# Nanobody design against a DUF2621 family protein

Target, a DUF2621 family protein from an Omnitrophica bacterium: MTDPDRIPMKWEEETERKFNIVLEQIPALIRGVAETLVSKKAVRIVREDNRQLVEEKDMVAAFFSETPAGFRKDMIRSLEELGVDYKAYGFNAD

Starting nanobody, numbered sequentially along the chain: QVQLVESGGGLVQPGGSLRLSCAASGITLRGKSVGWYRQAPGKQRELVARSISPSLTKYADSVKGRFTISRDNDKSTVYLQMNSLKPEDTAVYYCNIRTLWSSFYGGGDSWGQGTQVTVSS

The two are predicted to dock like this:
Amino acid sequence: MTDPDRIPMKWEEETERKFNIVLEQIPALIRGVAETLVSKKAVRIVREDNRQLVEEKDMVAAFFSETPAGFRKDMIRSLEELGVDYKAYGFNAD
Amino acid sequence: QVQLVESGGGLVQPGGSLRLSCAASGITLRGKSVGWYRQAPGKQRELVARSISPSLTKYADSVKGRFTISRDNDKSTVYLQMNSLKPEDTAVYYCNIRTLWSSFYGGGDSWGQGTQVTVSS
């Protein structure tokens, strides 16, 4: 409560909807940790760029950054099912 | 053990309707992508409809506006409402449940045995 610049970050409506769909697909045991790591990373990307809205590109960057190697293919499958073109944002399936 | 059992197929006249059901046991639907595929004699199995989540669905162009996929996660049941049926819809219809985020633990697709739909006068 001592950081007055910590305004809650807004998410583009469609991006937030996609984020929640992927979270539901993640096993319940690790879902809370995954939500925290990915959402914090997405917000940090936006703030470091001096923006105020999480967009699809930021969500994608956060997933690629925070997903452990053992889950990378699963993460990519989720994005592909959602029609998210991660390659347009500069990421590869490996 | 996962088991998917389709029902509701049959013979119907062009323009008619059918509702397919897929009862799943040994697996829960919450968090899973579910779909209906069909295969006509001599053709490859093709996607008809997929419910990626309760709020996101995709359809083959040939069935848009006529077919509706739905799911009841609490009853572990997937549905396909088929309206305005055409002879071209004649096929065996298969239920599919896809588990994502489980490659490390050995996930993947589960399939039913199929139900015949025949659209003929």
């Amino acid at each position: 409560m001592t950081d007055p610049d910590r305004i809650p970050m807004k998410w583009e409506e469609e991006t937030e909807r996609k984020f929640n769909i992927v979270l539901e697909q993640i096993p319940a045991l690790i879902r809370g940790v995954a939500e925290t790591l990915v959402s914090k990373k997405a917000v940090r990307i936006v703030r470091e760029d001096n923006r105020q809205l999480v967009e699809e590109k930021d969500m994608v960057a956060a997933f690629f950054s925070e997903t452990p190697a053992g889950f990378r293919k699963d993460m990519i499958r989720s994005l592909e099912e959602l029609g998210v073109d991660y390659k347009a944002y500069g990421f590869n399936a490996d | 053990q996962v088991q998917l059992v389709e029902s509701g197929g049959g013979l119907v006249q062009p323009g008619g309707s059918l509702r397919l059901s897929c009862a799943a046991s040994g697996i829960t639907l919450r968090g899973k992508s579910v779909g209906w595929y069909r295969q006509a004699p001599g053709k490859q199995r093709e996607l008809v409809a997929r419910s990626i989540s309760p709020s996101l669905t995709k359809y083959a162009d040939s069935v848009k506006g006529r077919f509706t996929i739905s799911r009841d996660n609490d009853k572990s049941t997937v549905y396909l409402q088929m309206n305005s049926l055409k002879p071209e819809d004649t096929a065996v219809y298969y239920c599919n449940i896809r588990t994502l985020w489980s490659s490390f633990y050995g996930g993947g697709d589960s399939w039913g045995q199929g139900t015949q739909v025949t659209v003929s006068s």

All structures here were computed, and every binding outcome is a prediction drawn from them rather than a measurement.

Step 1. Pro54Thr, in CDR2, was predicted to leave binding about the same. Neither residue made steady contact with the target. Elsewhere, the binder's Leu100 left target Gln25 and its Ser103 lost hydrogen bonds to target Asp74, at no evident cost. The starting design remained the baseline.

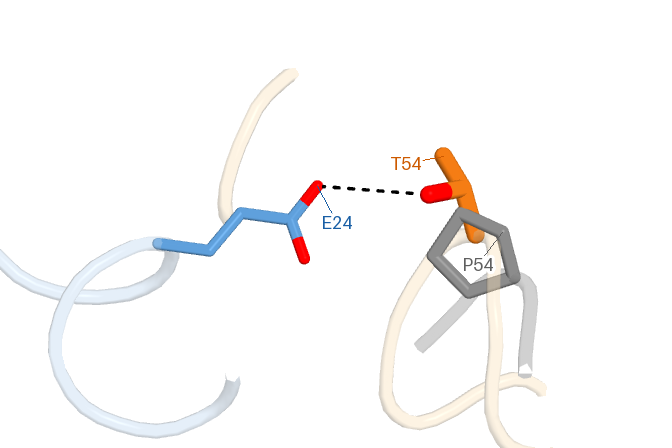
Pro54Thr near target Glu24, with the old side chain gray, the new one orange and target residues blue. Only one of the repeated predictions is pictured each time, with dashes for its possible hydrogen bonds; the text counts only contacts that most of the models share.

Step 2. Trp101Asp, in CDR3, was predicted to impair binding severely. The tryptophan had packed against target Val22, Gln25, Ile26, Pro27, Thr67, Phe71, Asp74 and Met75, and hydrogen-bonded to Ser78. The variant could not be docked with confidence and was dropped. A short, charged side chain probably could not fill this largely nonpolar pocket.

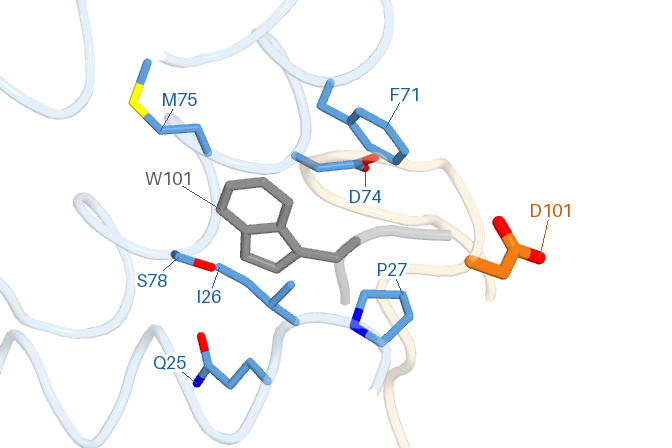
Trp101Asp laid onto the baseline pose, among target residues including Ile26, Phe71, Met75 and Ser78.

Step 3. For Trp101Glu, the prediction was also a severe impairment, again without a reliable pose. Glutamate reaches farther than aspartate, but it likewise offers no broad ring and would bring negative charge close to target Asp74. Trp101 stayed.

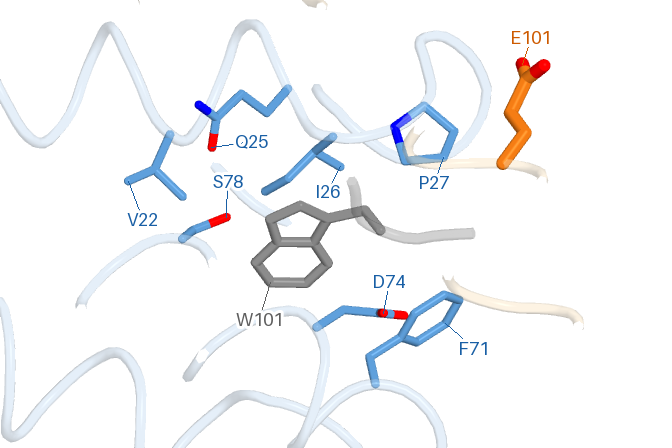
Trp101Glu laid onto the baseline pose, among target residues including Val22, Pro27, Phe71 and Asp74.

Step 4. Leu56Phe, in CDR2, was predicted to improve binding. Leucine had packed only against target Ile21, whereas phenylalanine also reached Arg17 and, on another helix, Leu82. The wider ring apparently covered more nonpolar surface, outweighing the loss of a backbone hydrogen bond from the binder's Ser103 to target Asp74. This design became the baseline.

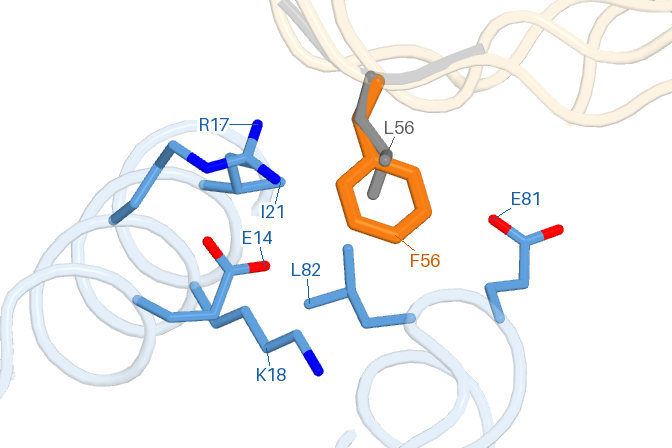
Leu56Phe with nearby target residues, including Arg17, Lys18, Ile21 and Leu82.

Step 5. Phe104Tyr, in CDR3, made no appreciable difference to predicted binding. Phenylalanine had rested on target Phe71, while tyrosine found no steady partner, and the binder's Phe56 picked up target Lys18. The ring contact at position 104 seemed dispensable, and the baseline stood.

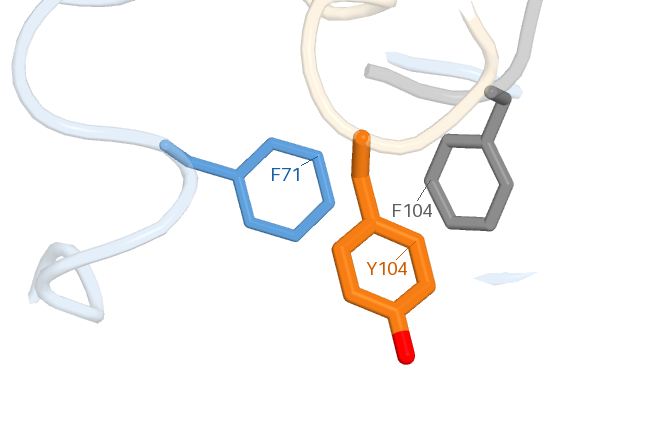
Phe104Tyr beside target Phe71, with the old binder laid onto the new pose.

Step 6. Leu100Phe, in CDR3, was predicted to impair binding. Leucine had packed against target Gln25 and Arg77, and phenylalanine added Ser78 and Glu81. The added contacts did not explain the result, though a bulky ring may have fitted poorly among these polar side chains. Leu100 was retained.

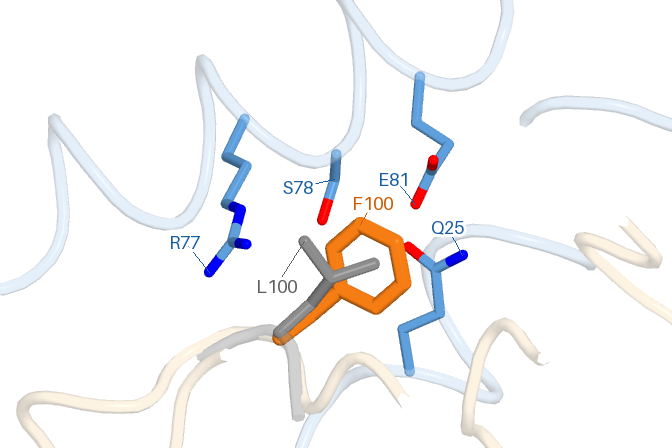
Leu100Phe with target Gln25, Arg77, Ser78 and Glu81.

Step 7. With Gly108Phe, in CDR3, predicted binding was essentially unchanged. Glycine had only grazed target Arg77, and phenylalanine made no lasting contact. The pose shifted, bringing CDR2 against target Glu24 and Gln25, while the binder's Ser33, Ser53 and Ser55 lost their links to target Glu81, Ile21 and Arg17, respectively. The exchange appeared roughly even and was not adopted.

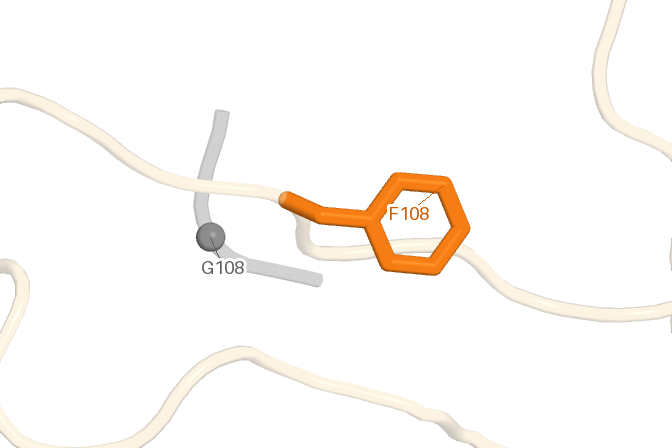
Gly108Phe, with the old binder laid onto the new pose and no target residue close enough to draw.

Step 8. Ser33Asp, in CDR1, was predicted to impair binding greatly. The serine hydroxyl had hydrogen-bonded to target Glu81, and the variant yielded no trustworthy pose. Aspartate probably replaced a hydrogen-bond donor with a charge that repelled the glutamate, so Ser33 stayed.

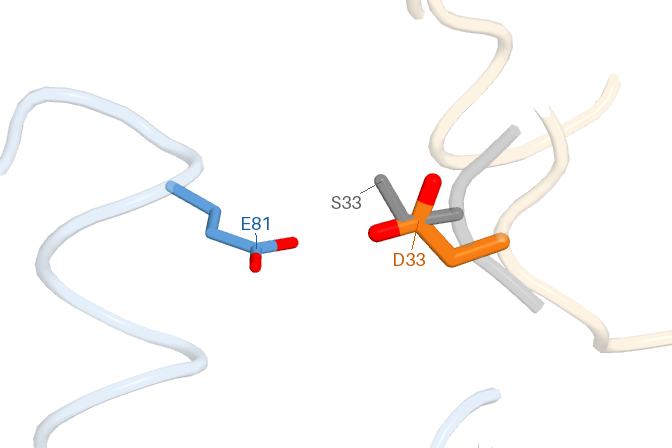
Ser33Asp beside target Glu81.

Step 9. A large impairment of binding was predicted for Gly31Thr, also in CDR1. Glycine had lightly touched target Glu24 and Gln25, and threonine brushed only Glu24. The binder's Ser53 left target Ile21, and its Trp101 lost target Val22 and Thr67, although residues 103 to 105 gained contacts. The branched side chain may have disturbed how the loops sat on the target, and it was discarded.

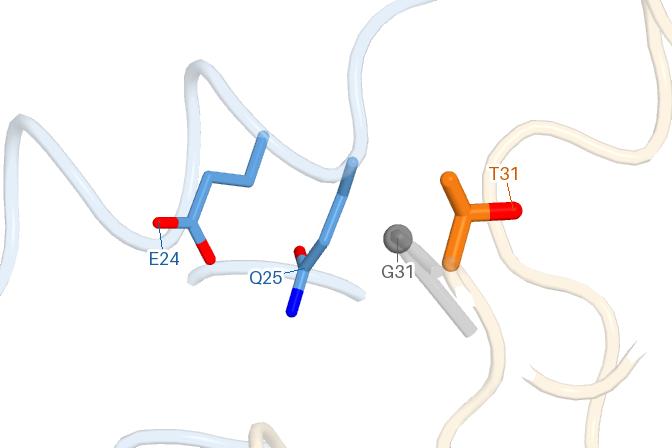
Gly31Thr near target Glu24 and Gln25.

Step 10. Arg98Glu, in CDR3, was predicted to impair binding sharply. Arginine had formed a salt bridge with target Glu81 while lying against the like-charged Arg77. Glutamate paired with Arg77 instead, but the pose shifted, moving CDR2 from target Arg17 and Ile21 toward Glu24 and breaking the bond from the binder's Ser33 to target Glu81. Pairing with Glu81 apparently mattered more than relieving the repulsion, and Arg98 was kept.

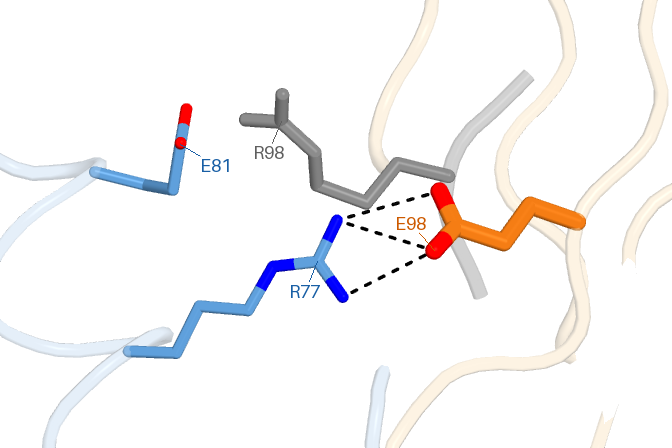
Arg98Glu with target Arg77 and Glu81.

Step 11. Lys58His, in CDR2, impaired predicted binding. Lysine had hydrogen-bonded to the backbone of target Glu81, near the end of a helix, whereas histidine made no steady contact. The shorter, mostly neutral side chain probably could not reach that carbonyl. The baseline kept Lys58.

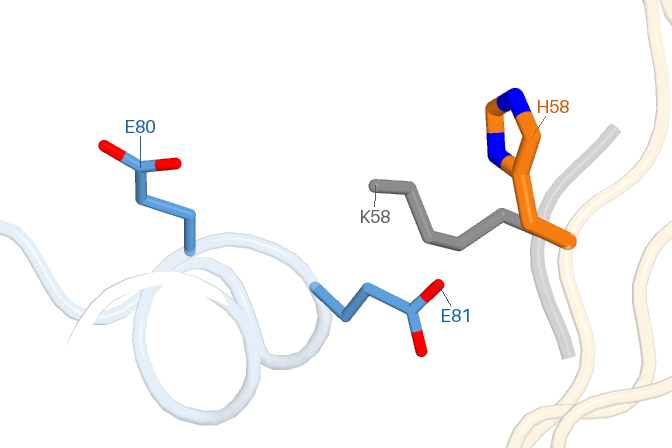
Lys58His near target Glu80 and Glu81.

Step 12. Ser102Pro, in CDR3, was predicted to impair binding heavily. The serine backbone had hydrogen-bonded to target Asp74, but proline, which has no amide hydrogen, only skimmed Asp74 and Arg77. Despite some new contacts elsewhere, CDR2 lost links to target Arg17, Ile21 and Glu81. The rigid ring may have reshaped the loop beside the binder's Trp101, and the replacement was set aside.

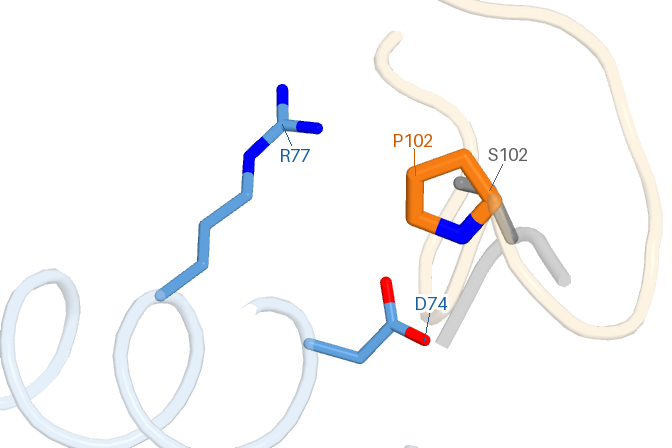
Ser102Pro with target Asp74 and Arg77.

Step 13. Binding was predicted to improve with Ser102His. In place of serine's backbone bond to target Asp74, histidine packed against target Arg77 and hydrogen-bonded to it. The backbones of the binder's Leu100 and Ser103 gained bonds to target Arg77 and Asp74, respectively, and its Arg98 no longer lay against Arg77. Histidine seemed to hold Arg77 where it could bond with CDR3, away from a like charge. This became the baseline, carrying Leu56Phe/Ser102His.

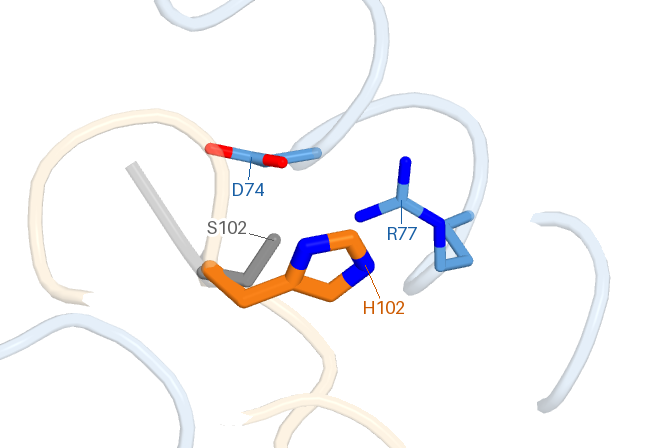
Ser102His with target Asp74 and Arg77.

Step 14. Phe104Ser left predicted binding about where it was. Phenylalanine now lay on target Gly70 and Phe71, and serine kept only Phe71. The binder's Arg50 gained a salt bridge to target Glu81, while its Leu100 lost contacts and its Arg98 returned to target Arg77. Position 104 appeared not to need a ring, but the baseline was unchanged.

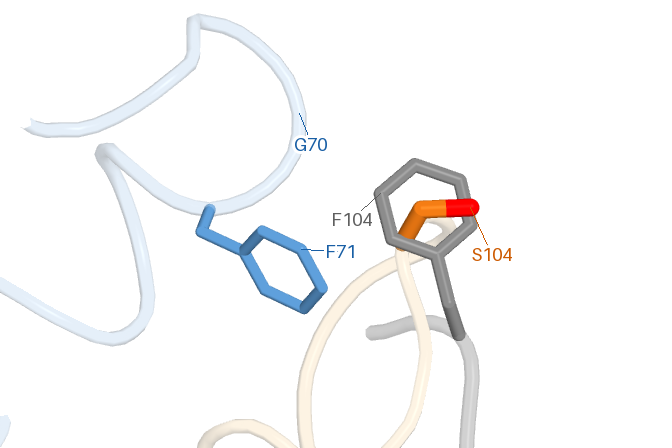
Phe104Ser beside target Gly70 and Phe71.

Step 15. Gly31Gln was predicted to impair binding substantially. Glutamine packed against target Gln25, where glycine had made only glancing contact. The binder's Phe104 moved from target Gly70 to Pro27, and its Tyr105 left target Phe71. These modest changes did not account for so large an effect. Together with the threonine result, they suggested that this site needed glycine's small size or backbone freedom, and Gly31 remained.

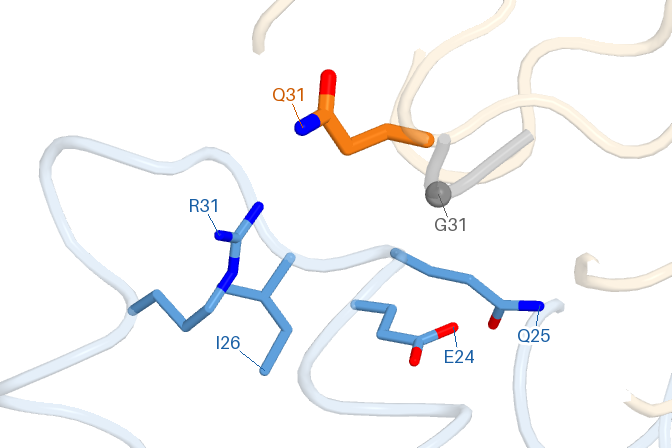
Gly31Gln with target Glu24, Gln25, Ile26 and Arg31.

Step 16. For Leu100His, a severe impairment of binding was predicted. Leucine had packed against target Gln25, Arg77 and Glu81, with a backbone hydrogen bond to Arg77, whereas histidine touched Gln25 and Pro27. The binder's His102 also lost its hold on target Arg77, and its Arg98 lay against that like charge again. The ring probably disrupted the arrangement gained in step 13, and it was not kept.

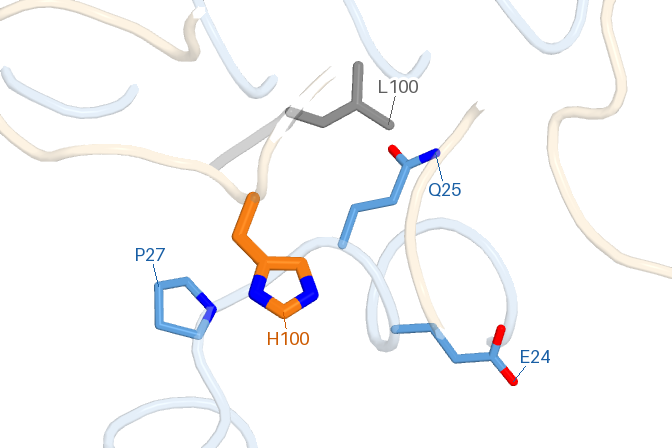
Leu100His near target Glu24, Gln25 and Pro27, with the old binder laid onto the new pose.

Step 17. Leu100Phe, now alongside His102, was predicted to impair binding greatly. The ring packed against the same target residues as in step 6, but the bonds from binder positions 100 and 102 to target Arg77 disappeared, as did the backbone bond from the binder's Ser103 to target Asp74. The penalty may have been larger this time because there was more to disrupt. The baseline held.

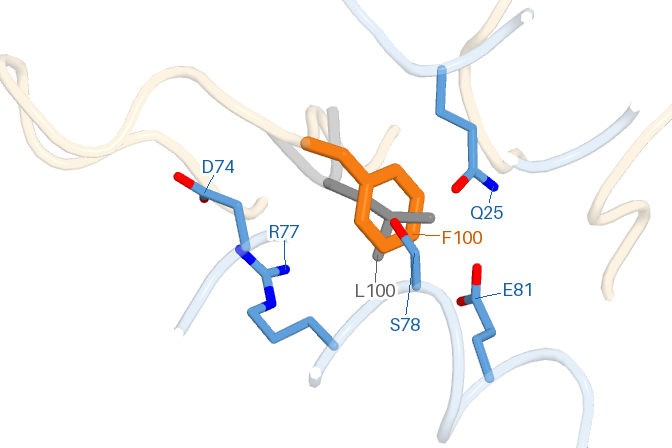
Leu100Phe with target Gln25, Asp74, Arg77, Ser78 and Glu81.

Step 18. Leu100Val was predicted to improve binding. Valine kept leucine's packing on target Gln25 and Arg77 and the backbone bond to Arg77, while trading Glu81 for Ser78. The binder's Trp101 gained a hydrogen bond to the backbone of target Asp74. A compact aliphatic side chain probably let the loop settle more closely than leucine or either ring had allowed. Val100 joined the baseline.

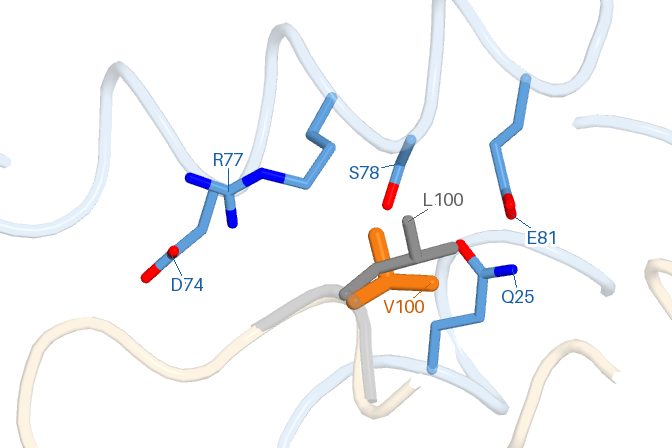
Leu100Val with target Gln25, Asp74, Arg77, Ser78 and Glu81.

Step 19. Phe104Tyr, on this baseline, again had little effect on predicted binding. Tyrosine kept phenylalanine's contact with target Phe71 but lost Gly70, and its hydroxyl formed no bond to the target. Phe104 was retained.

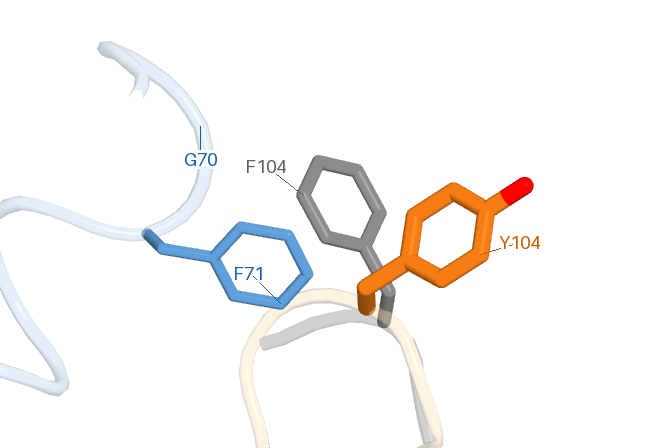
Phe104Tyr beside target Gly70 and Phe71.

The best design overall carried Leu56Phe/Leu100Val/Ser102His. It had a confidently modeled interface and was predicted to bind far better than the starting nanobody.

Final sequence: QVQLVESGGGLVQPGGSLRLSCAASGITLRGKSVGWYRQAPGKQRELVARSISPSFTKYADSVKGRFTISRDNDKSTVYLQMNSLKPEDTAVYYCNIRTVWHSFYGGGDSWGQGTQVTVSS

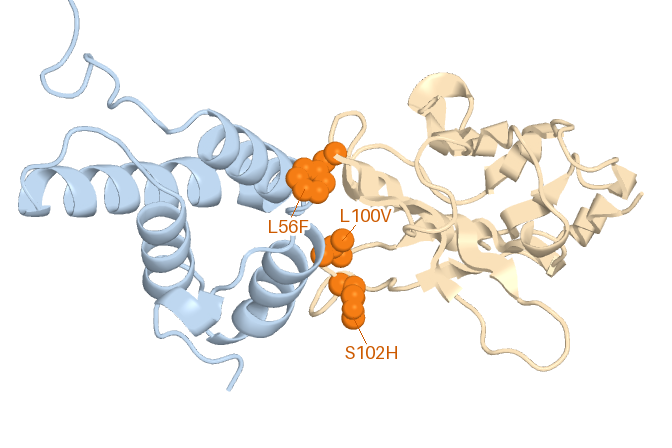
The final complex, with the target pale blue, the binder pale orange and the side chains that differ from the start as orange spheres.

Against this target, the predictions favored a binder with large aromatic side chains at two sites. Trp101 filled the pocket lined by target Ile26, Pro27, Phe71 and Met75, and Phe56 covered target Arg17, Ile21 and Leu82. They also favored donors and positive charge around target Glu81, supplied by the binder's Ser33, Arg50, Lys58 and Arg98. Target Arg77 and Asp74 were best met by a small aliphatic residue at binder position 100, histidine at 102 and hydrogen bonds from the CDR3 backbone and Ser103.

The predictions argued against acidic residues at binder positions 33, 98 and 101, rings at 100, proline at 102, histidine at 58, and replacing Gly31 with either larger residue tried. Positions 54, 104 and 108 tolerated the replacements tested but offered no predicted gain.